The target was the type I restriction modification DNA specificity domain-containing protein from Acinetobacter.

Target sequence: MTKHWIGYHNVNKTKMSYRALPESVLYTNANGNPHAGDIVWVIEGVGNKSPKLYRLVDCFIVETMDTVIPLQFKGMKKRIIAKRSLMLPNLPINIEDLADKKLLEPLKQYLNTSPGMTGTTDKLPALEILLKMSSSTLD

Starting antibody Fv: VH: EVTLKESGPALVKPTQTLTLTCTFSGFSLSEVGIGVGWIRQPPGKALEWLANINNNDYKDYNPSLKNRLTISKDTSKNQVVLTMTNMDPVDTATYYCARIARRGLDVWGQGTMVTVSS VL: DIQMTQSPSSLSASVGDRVTITCLASEDLYDVLAWYQQKPGKAPKLLIYAADYLQSGVPSRFSGSGSGTDYTLTISSLQPEDFATYYCQQGMEYPVTFGGGTKVEIK

Here is the predicted structure of the unmutated complex.
Amino acid sequence: MTKHWIGYHNVNKTKMSYRALPESVLYTNANGNPHAGDIVWVIEGVGNKSPKLYRLVDCFIVETMDTVIPLQFKGMKKRIIAKRSLMLPNLPINIEDLADKKLLEPLKQYLNTSPGMTGTTDKLPALEILLKMSSSTLD
Amino acid sequence: EVTLKESGPALVKPTQTLTLTCTFSGFSLSEVGIGVGWIRQPPGKALEWLANINNNDYKDYNPSLKNRLTISKDTSKNQVVLTMTNMDPVDTATYYCARIARRGLDVWGQGTMVTVSS
Amino acid sequence: DIQMTQSPSSLSASVGDRVTITCLASEDLYDVLAWYQQKPGKAPKLLIYAADYLQSGVPSRFSGSGSGTDYTLTISSLQPEDFATYYCQQGMEYPVTFGGGTKVEIK
């Protein structure tokens, strides 16, 4: 059964943006363990500035997970490797662009309190609309 | 081979609306992970980003241009269109379109010079 | 908005010289920084992406370095075809912004 996960890319710990990575890969301290075929929705927040700007920077299908951590990502526990991405990381989607603010609220509350790697069932409607905003289905 | 080409008027009068078309080949905006952006360059000056559109019709605009810009695409024609309202002589520039890929603006059109003059 | 300050605005150099161009951002870019080369009358060409990755087909004498707010493009041994204007570009935050350019001229 395919599970959906929110992964948070921690700019303060990695010292780089997810969008500077040449491949779709998530380095994380979170306790969740995605399996091959699962979907990871990658959210990145910009620095410590208020209000914090959260962006959907990737959505990818998991190939595998391991504990191989490059020195530049020291302090992370695991590496989640994408089979393929479902969006362009260099054109991130600002979560505030979601018109239905009621759908957005569970996602914002989660991100503002304790972002980590977690199952996404209650947040999935907002995430799917954000990804669909990046879709050309109307063409 | 990936190519992009800009087309539109070389001369526009102040207050008129500019419409530029980017026609490209070697890729499609139905492909995941691909977008097109518009950048301009006044003579002898630096590059200025204008707008982006991706394969999924997500758009971003330079806010300094005060909603003067509209970007759209026609995937079946391999075209992206930029419209800029209320043109002024300071908007005289070469206008480029470029492909947005994972690595950035990796292929650029040759550019089209637009002069705004009475 | 993230302001990009490039220095120098111009420089004169001889073939074989080592050339260093700097780009200072008003905020941390977290390596979301690209370098472009533009020859007169031509469109820009991508040289370096993600601060230090070399674009395919770009000669190895070009390299990028830096982090945070300070980034550098280095040409280890200047060639005749390298006389051009160079621009940095941040993509960390909208609006996407470019540096003012550095014109590299023959001495």

All structures and binding outcomes here were computed, not measured.

The first mutant carried L:V32F (H: and L: mark the binder's heavy and light chains, target residues have no prefix, and each chain is numbered sequentially). In CDR-L1, L:Val32 rested against Arg19 and Ala20. With phenylalanine there, the complex was predicted to be far less stable. No reliable binding mode emerged, perhaps because the ring needed more room than the site offered. The starting design remained the parent sequence, the best so far and the basis for comparison.

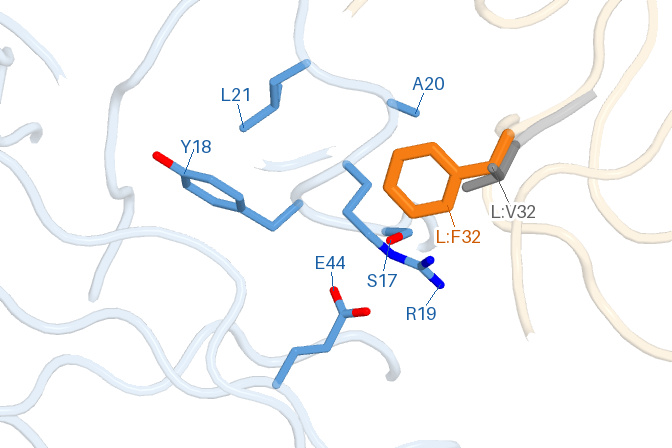
L:V32F is overlaid on the parent pose near Arg19 and Ala20, with the old side chain gray, the new one orange and target residues blue. Dashes in these pictures mark polar contacts in a single prediction; the discussion ignores those that don't recur across predictions.

L:Y30M replaced a CDR-L1 tyrosine that touched Val11, Met16 and Ser17 and shared a backbone hydrogen bond with Ser17. The edit was expected to weaken binding greatly and was dropped. The mutant could not be placed with confidence; flexible methionine probably made a poor substitute for the broad, rigid ring.

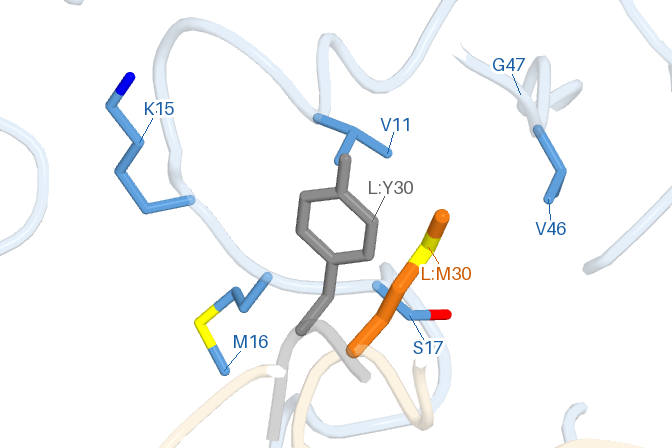
L:Y30M is shown with Val11, Met16 and Ser17.

L:E93Y changed a CDR-L3 glutamate that only grazed Arg19. The computed guess was that this strengthened binding, and the edit joined the parent sequence. L:Tyr93 lay against Val46, suggesting that the ring covered a nonpolar patch of little use to a carboxylate.

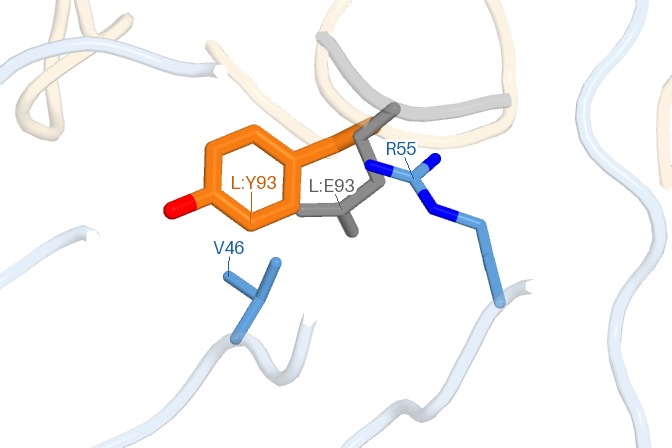
L:E93Y is shown with Val46 and Arg55.

In H:N56L + L:G91F, the original CDR-H2 asparagine lay along Lys132 to Ser135, hydrogen-bonding to their backbone, while the CDR-L3 glycine's backbone bonded to Arg19. The predicted verdict was severe impairment, and neither edit was kept. No dependable pose resulted. Lost hydrogen bonds, crowding at the glycine site, or both could have been responsible.

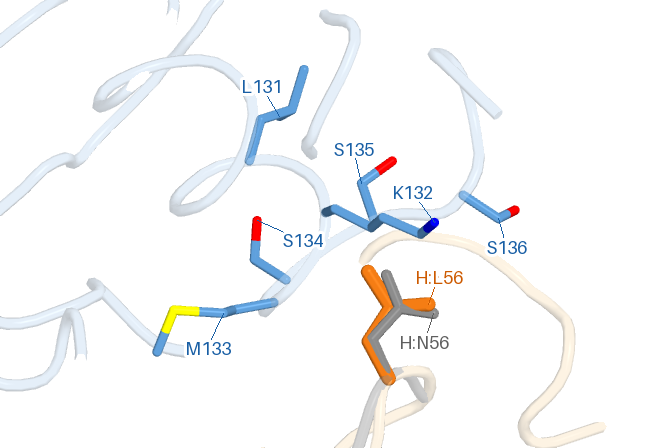
H:N56L is overlaid on the parent pose beside Leu131 through Ser136.

L:Y30Q + L:V32F altered both the tyrosine contacting Val11 and Lys15 to Ser17 and the valine contacting Arg19. Modelled affinity came out far behind that of the parent sequence, which was retained. The binding geometry was uncertain. Since L:V32F had already fared badly alone, the glutamine's share could not be judged.

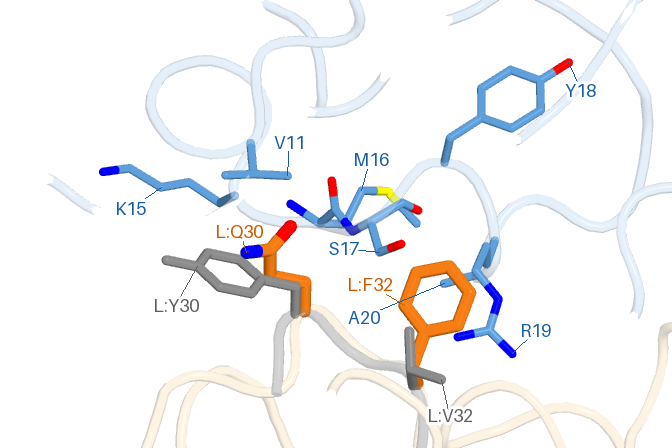
L:Y30Q + L:V32F is overlaid on the parent pose near Val11 and Lys15 through Ala20.

H:V32I + L:M92D changed a CDR-H1 valine touching Met87 and a CDR-L3 methionine that lay against Ser17 and Val46, its backbone bonded to Arg55. With these edits, the complex was predicted to be much less stable, so both were discarded. No convincing pose was found. Placing a charge against Val46 was a plausible cost, although the larger isoleucine may also have contributed.

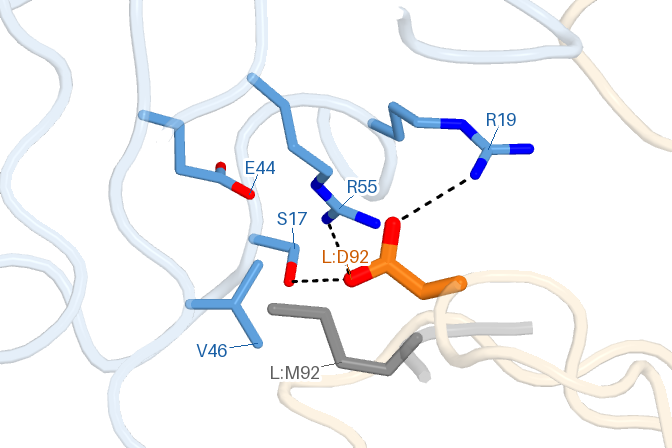
L:M92D is shown with Ser17, Val46 and Arg55.

H:Y58R + H:A101D replaced a CDR-H2 tyrosine that touched Ile93 and Met133 and hydrogen-bonded to Asp97, along with a CDR-H3 alanine that brushed Asn90. The pair was expected to improve binding, and both entered the parent sequence. In a shifted pose, H:Arg58 met Asn90 and Ile93 and bonded to the Leu91 backbone, while H:Asp101 skimmed Pro89. H:Asn54 gained a hydrogen bond to Asn90, H:Asp60 reached Leu91, and H:Ile100 moved from Leu91 to Pro89. Meanwhile, H:Arg102 lost Pro89 and L:Gly91 lost its bond to Arg19. A better fit along the Pro89 to Ile93 loop may have explained the gain, but neither edit could be credited alone.

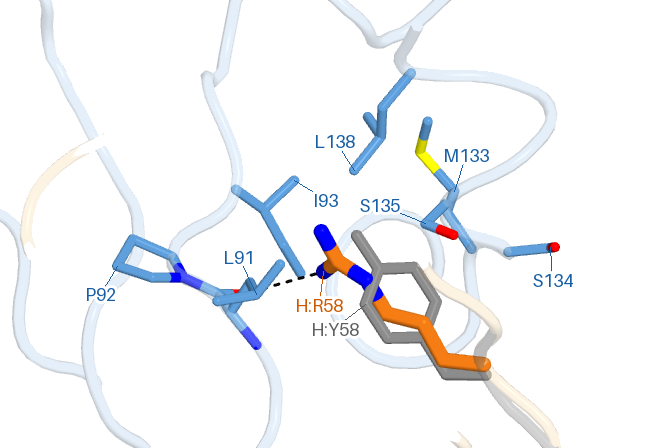
H:Y58R is shown near Leu91, Ile93 and Met133, with the earlier binder overlaid on the new pose.

L:Y30H exchanged the tyrosine that now touched Val11, Met16, Ser17 and Val46. The computed guess was a large loss of binding, so tyrosine stayed. Histidine kept the same partners and the backbone bond to Ser17, so the contacts did not explain the result. Possibly its smaller, more polar ring covered the patch less well.

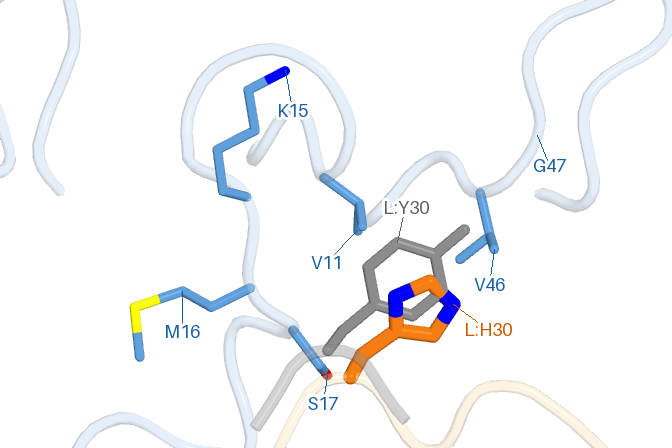
L:Y30H is shown with Val11, Met16, Ser17 and Val46.

H:G35M added a side chain to a CDR-H1 glycine in faint contact with Pro89. The predicted verdict was strong impairment, and the edit was rejected. No trustworthy pose emerged; there may have been no space for methionine.

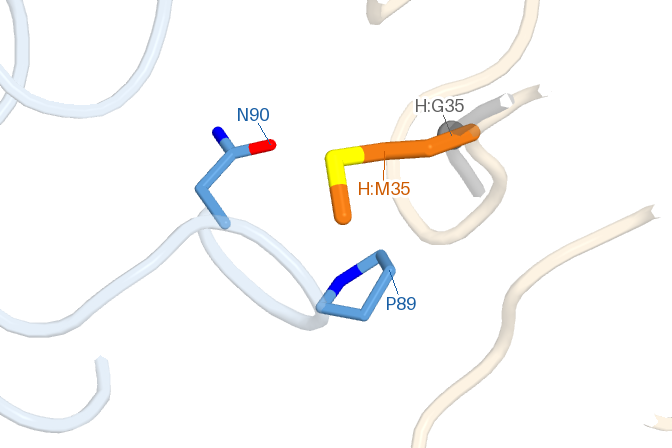
H:G35M is shown with Pro89 and Asn90.

L:V32L lengthened the side chain lying against Arg19 and Ala20. Its modelled affinity fell far behind the parent sequence, and valine was kept. As with phenylalanine, the pose was unresolved, suggesting that even one extra carbon was too much here.

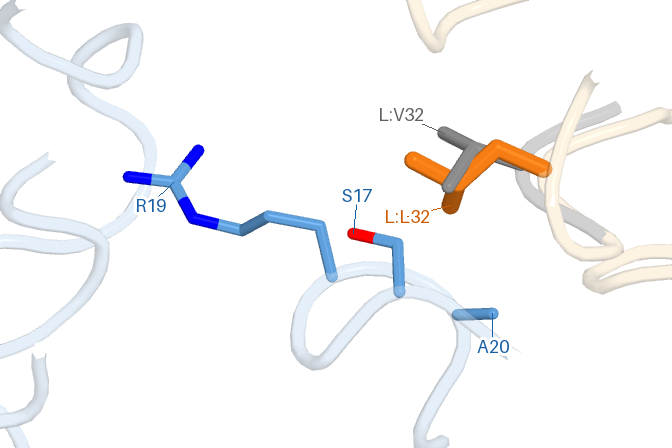
L:V32L is shown with Ser17, Arg19 and Ala20.

H:R102M + L:Y94N edited both third CDRs. The arginine had hydrogen-bonded to Ser24 and the backbones of Tyr18, Leu21 and Glu23, formed a salt bridge with Asp58, and touched Pro22 and Leu88; the tyrosine had touched Leu91. With both replaced, the complex was predicted to be far less stable, and the pair was dropped. No reliable pose remained. Methionine's inability to reproduce that polar network was a likely cause, though not separable from the loss of the ring.

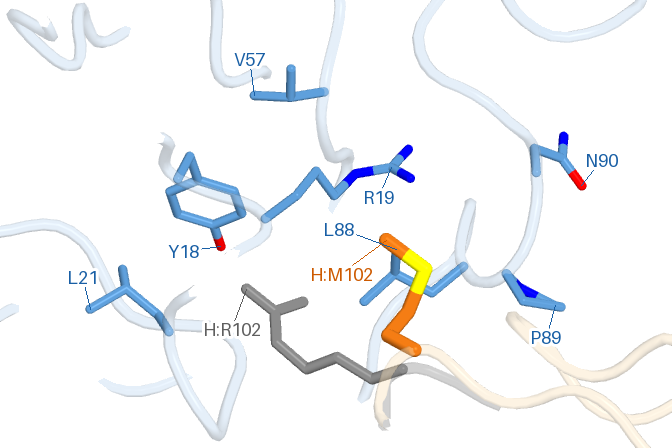
H:R102M is overlaid on the parent pose near Tyr18, Leu21 and Leu88.

L:Q55H changed a CDR-L2 glutamine with no lasting target contact. It was expected to leave binding about as it was and was not adopted. Histidine also stayed clear of the target, which probably explained the indifference, although H:Arg58 picked up a contact with Met133.

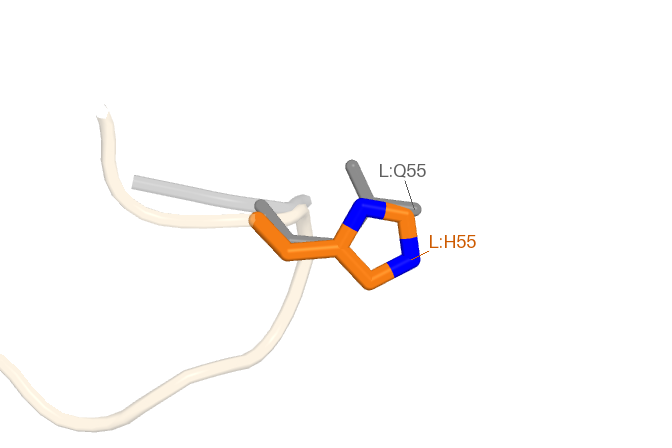
L:Q55H is shown with no target residue near enough to draw.

H:G35L put leucine in place of the glycine at the edge of Pro89. The computed guess was much weaker binding, and glycine remained. Like the methionine mutant, this one lacked a credible pose, again suggesting too little room.

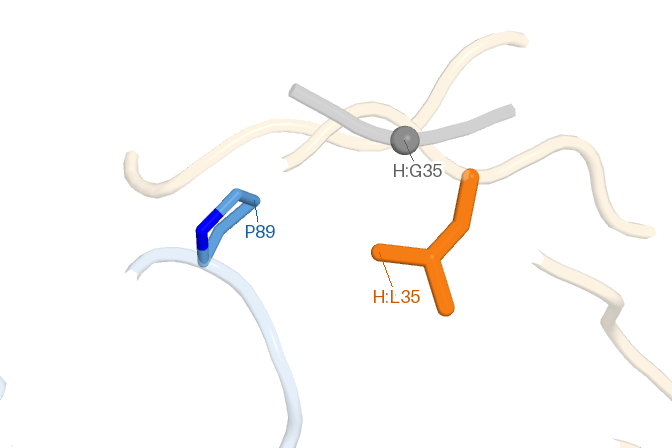
H:G35L is shown with Pro89.

H:R58F replaced the arginine that contacted Asn90 and Ile93 and bonded to the Leu91 backbone. The predicted verdict was severe impairment, so arginine stayed. The mutant's placement was uncertain. Both tyrosine and arginine had made side-chain hydrogen bonds here, and phenylalanine's inability to do so probably mattered.

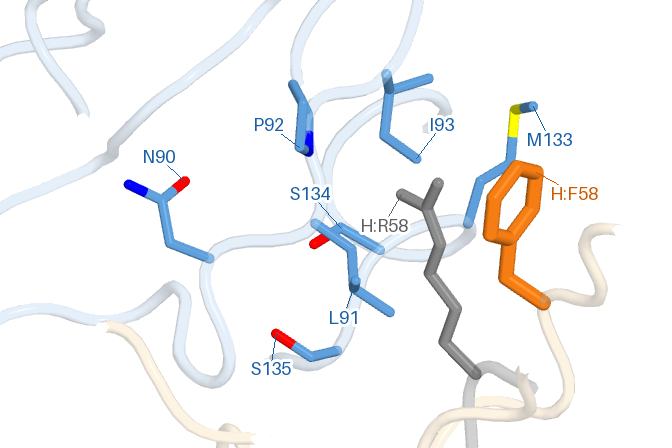
H:R58F is shown with Asn90, Leu91 and Ile93.

H:N56T + H:I100K changed an asparagine that now only brushed Leu86 and Asn90, and a CDR-H3 isoleucine resting on Pro89. Modelled affinity trailed far behind the parent sequence, and neither edit was retained. No clear pose emerged. A lysine charge beside proline may have been costly, but the threonine was not tested separately.

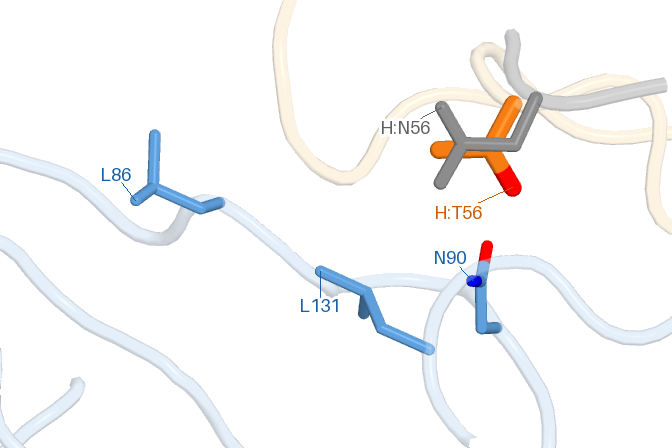
H:N56T is overlaid on the parent pose near Leu86, Asn90 and Leu131.

H:D60I + H:D101W replaced two aspartates: the first, in CDR-H2, touched Leu91 and hydrogen-bonded to Ser135, while the second grazed Pro89. With this pair, the complex was predicted to be much less stable, and both aspartates stayed. The new contacts could not be established. A lost hydrogen bond or the bulk of tryptophan might have accounted for the result.

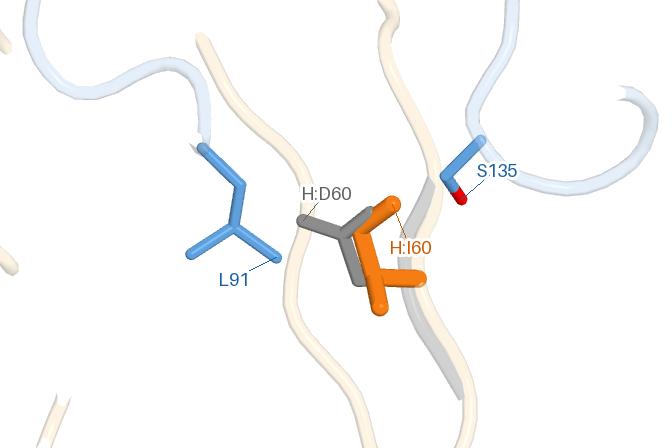
H:D60I is overlaid on the parent pose near Leu91 and Ser135.

H:L105F changed a CDR-H3 leucine with no lasting target contact. It was expected to improve binding and was carried forward. Phenylalanine made no steady contact either, but the pose moved. H:Asn52 reached Leu91, H:Ile100 reached Leu88, and the H:Asp101 backbone bonded to Asn90. H:Asn54 and H:Arg58 let go of Asn90, and the arginine also lost its bond to Leu91. The effect was presumably indirect, perhaps through repacking beneath CDR-H3.

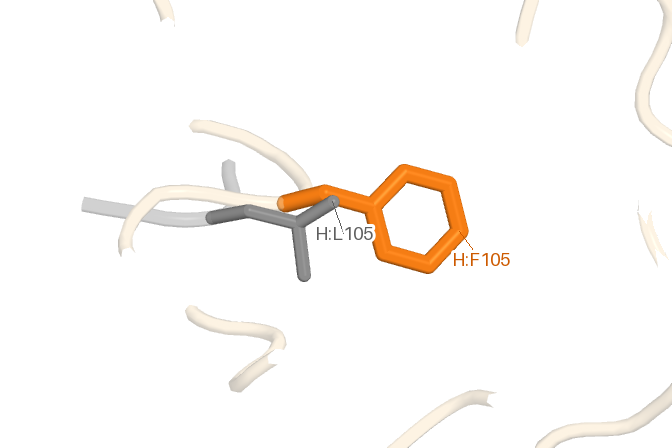
H:L105F is shown with no target residue near enough to draw.

The best design overall combined L:E93Y + H:Y58R + H:A101D + H:L105F. It was predicted to bind far better than the start, with moderate confidence in its modelled interface.

Final sequence: VH: EVTLKESGPALVKPTQTLTLTCTFSGFSLSEVGIGVGWIRQPPGKALEWLANINNNDRKDYNPSLKNRLTISKDTSKNQVVLTMTNMDPVDTATYYCARIDRRGFDVWGQGTMVTVSS VL: DIQMTQSPSSLSASVGDRVTITCLASEDLYDVLAWYQQKPGKAPKLLIYAADYLQSGVPSRFSGSGSGTDYTLTISSLQPEDFATYYCQQGMYYPVTFGGGTKVEIK

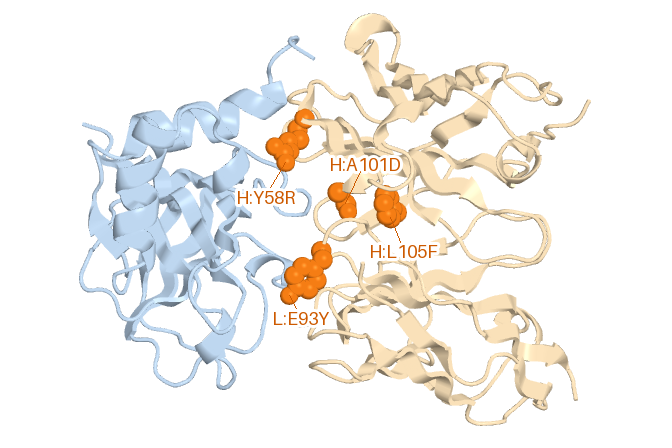
The final complex is shown with the target pale blue, the binder pale orange and side chains differing from the start as orange spheres.

In the light chain, the predictions favored tyrosine at L:30 against Val11, Met16 and Ser17, and compact valine at L:32 beside Arg19. L:Met92 and L:Tyr93 supplied nonpolar cover for Val46, while the backbones of L:Gly91 and L:Met92 held Arg19.

In the heavy chain, they favored a hydrogen-bonding side chain at H:58, where arginine ultimately touched Ile93 and Ser134 and formed a salt bridge with Asp97, and phenylalanine as indirect support at H:105. The preferred design also had H:Arg102 bonding along Leu21 to Ser24, hydrophobic H:Ile100 on Leu88, and backbone bonds from H:Asn56 to Ser135 and H:Asp101 to Asn90, although those positions were edited only in pairs.

The predictions argued against extra bulk at L:32 or H:35, smaller substitutes for L:Tyr30, and a purely nonpolar ring at H:58. Less directly, they disfavored new charges on the hydrophobic contacts at L:92 and H:100, and nonpolar replacements for the hydrogen-bonding side chains at H:56, H:60 and H:102.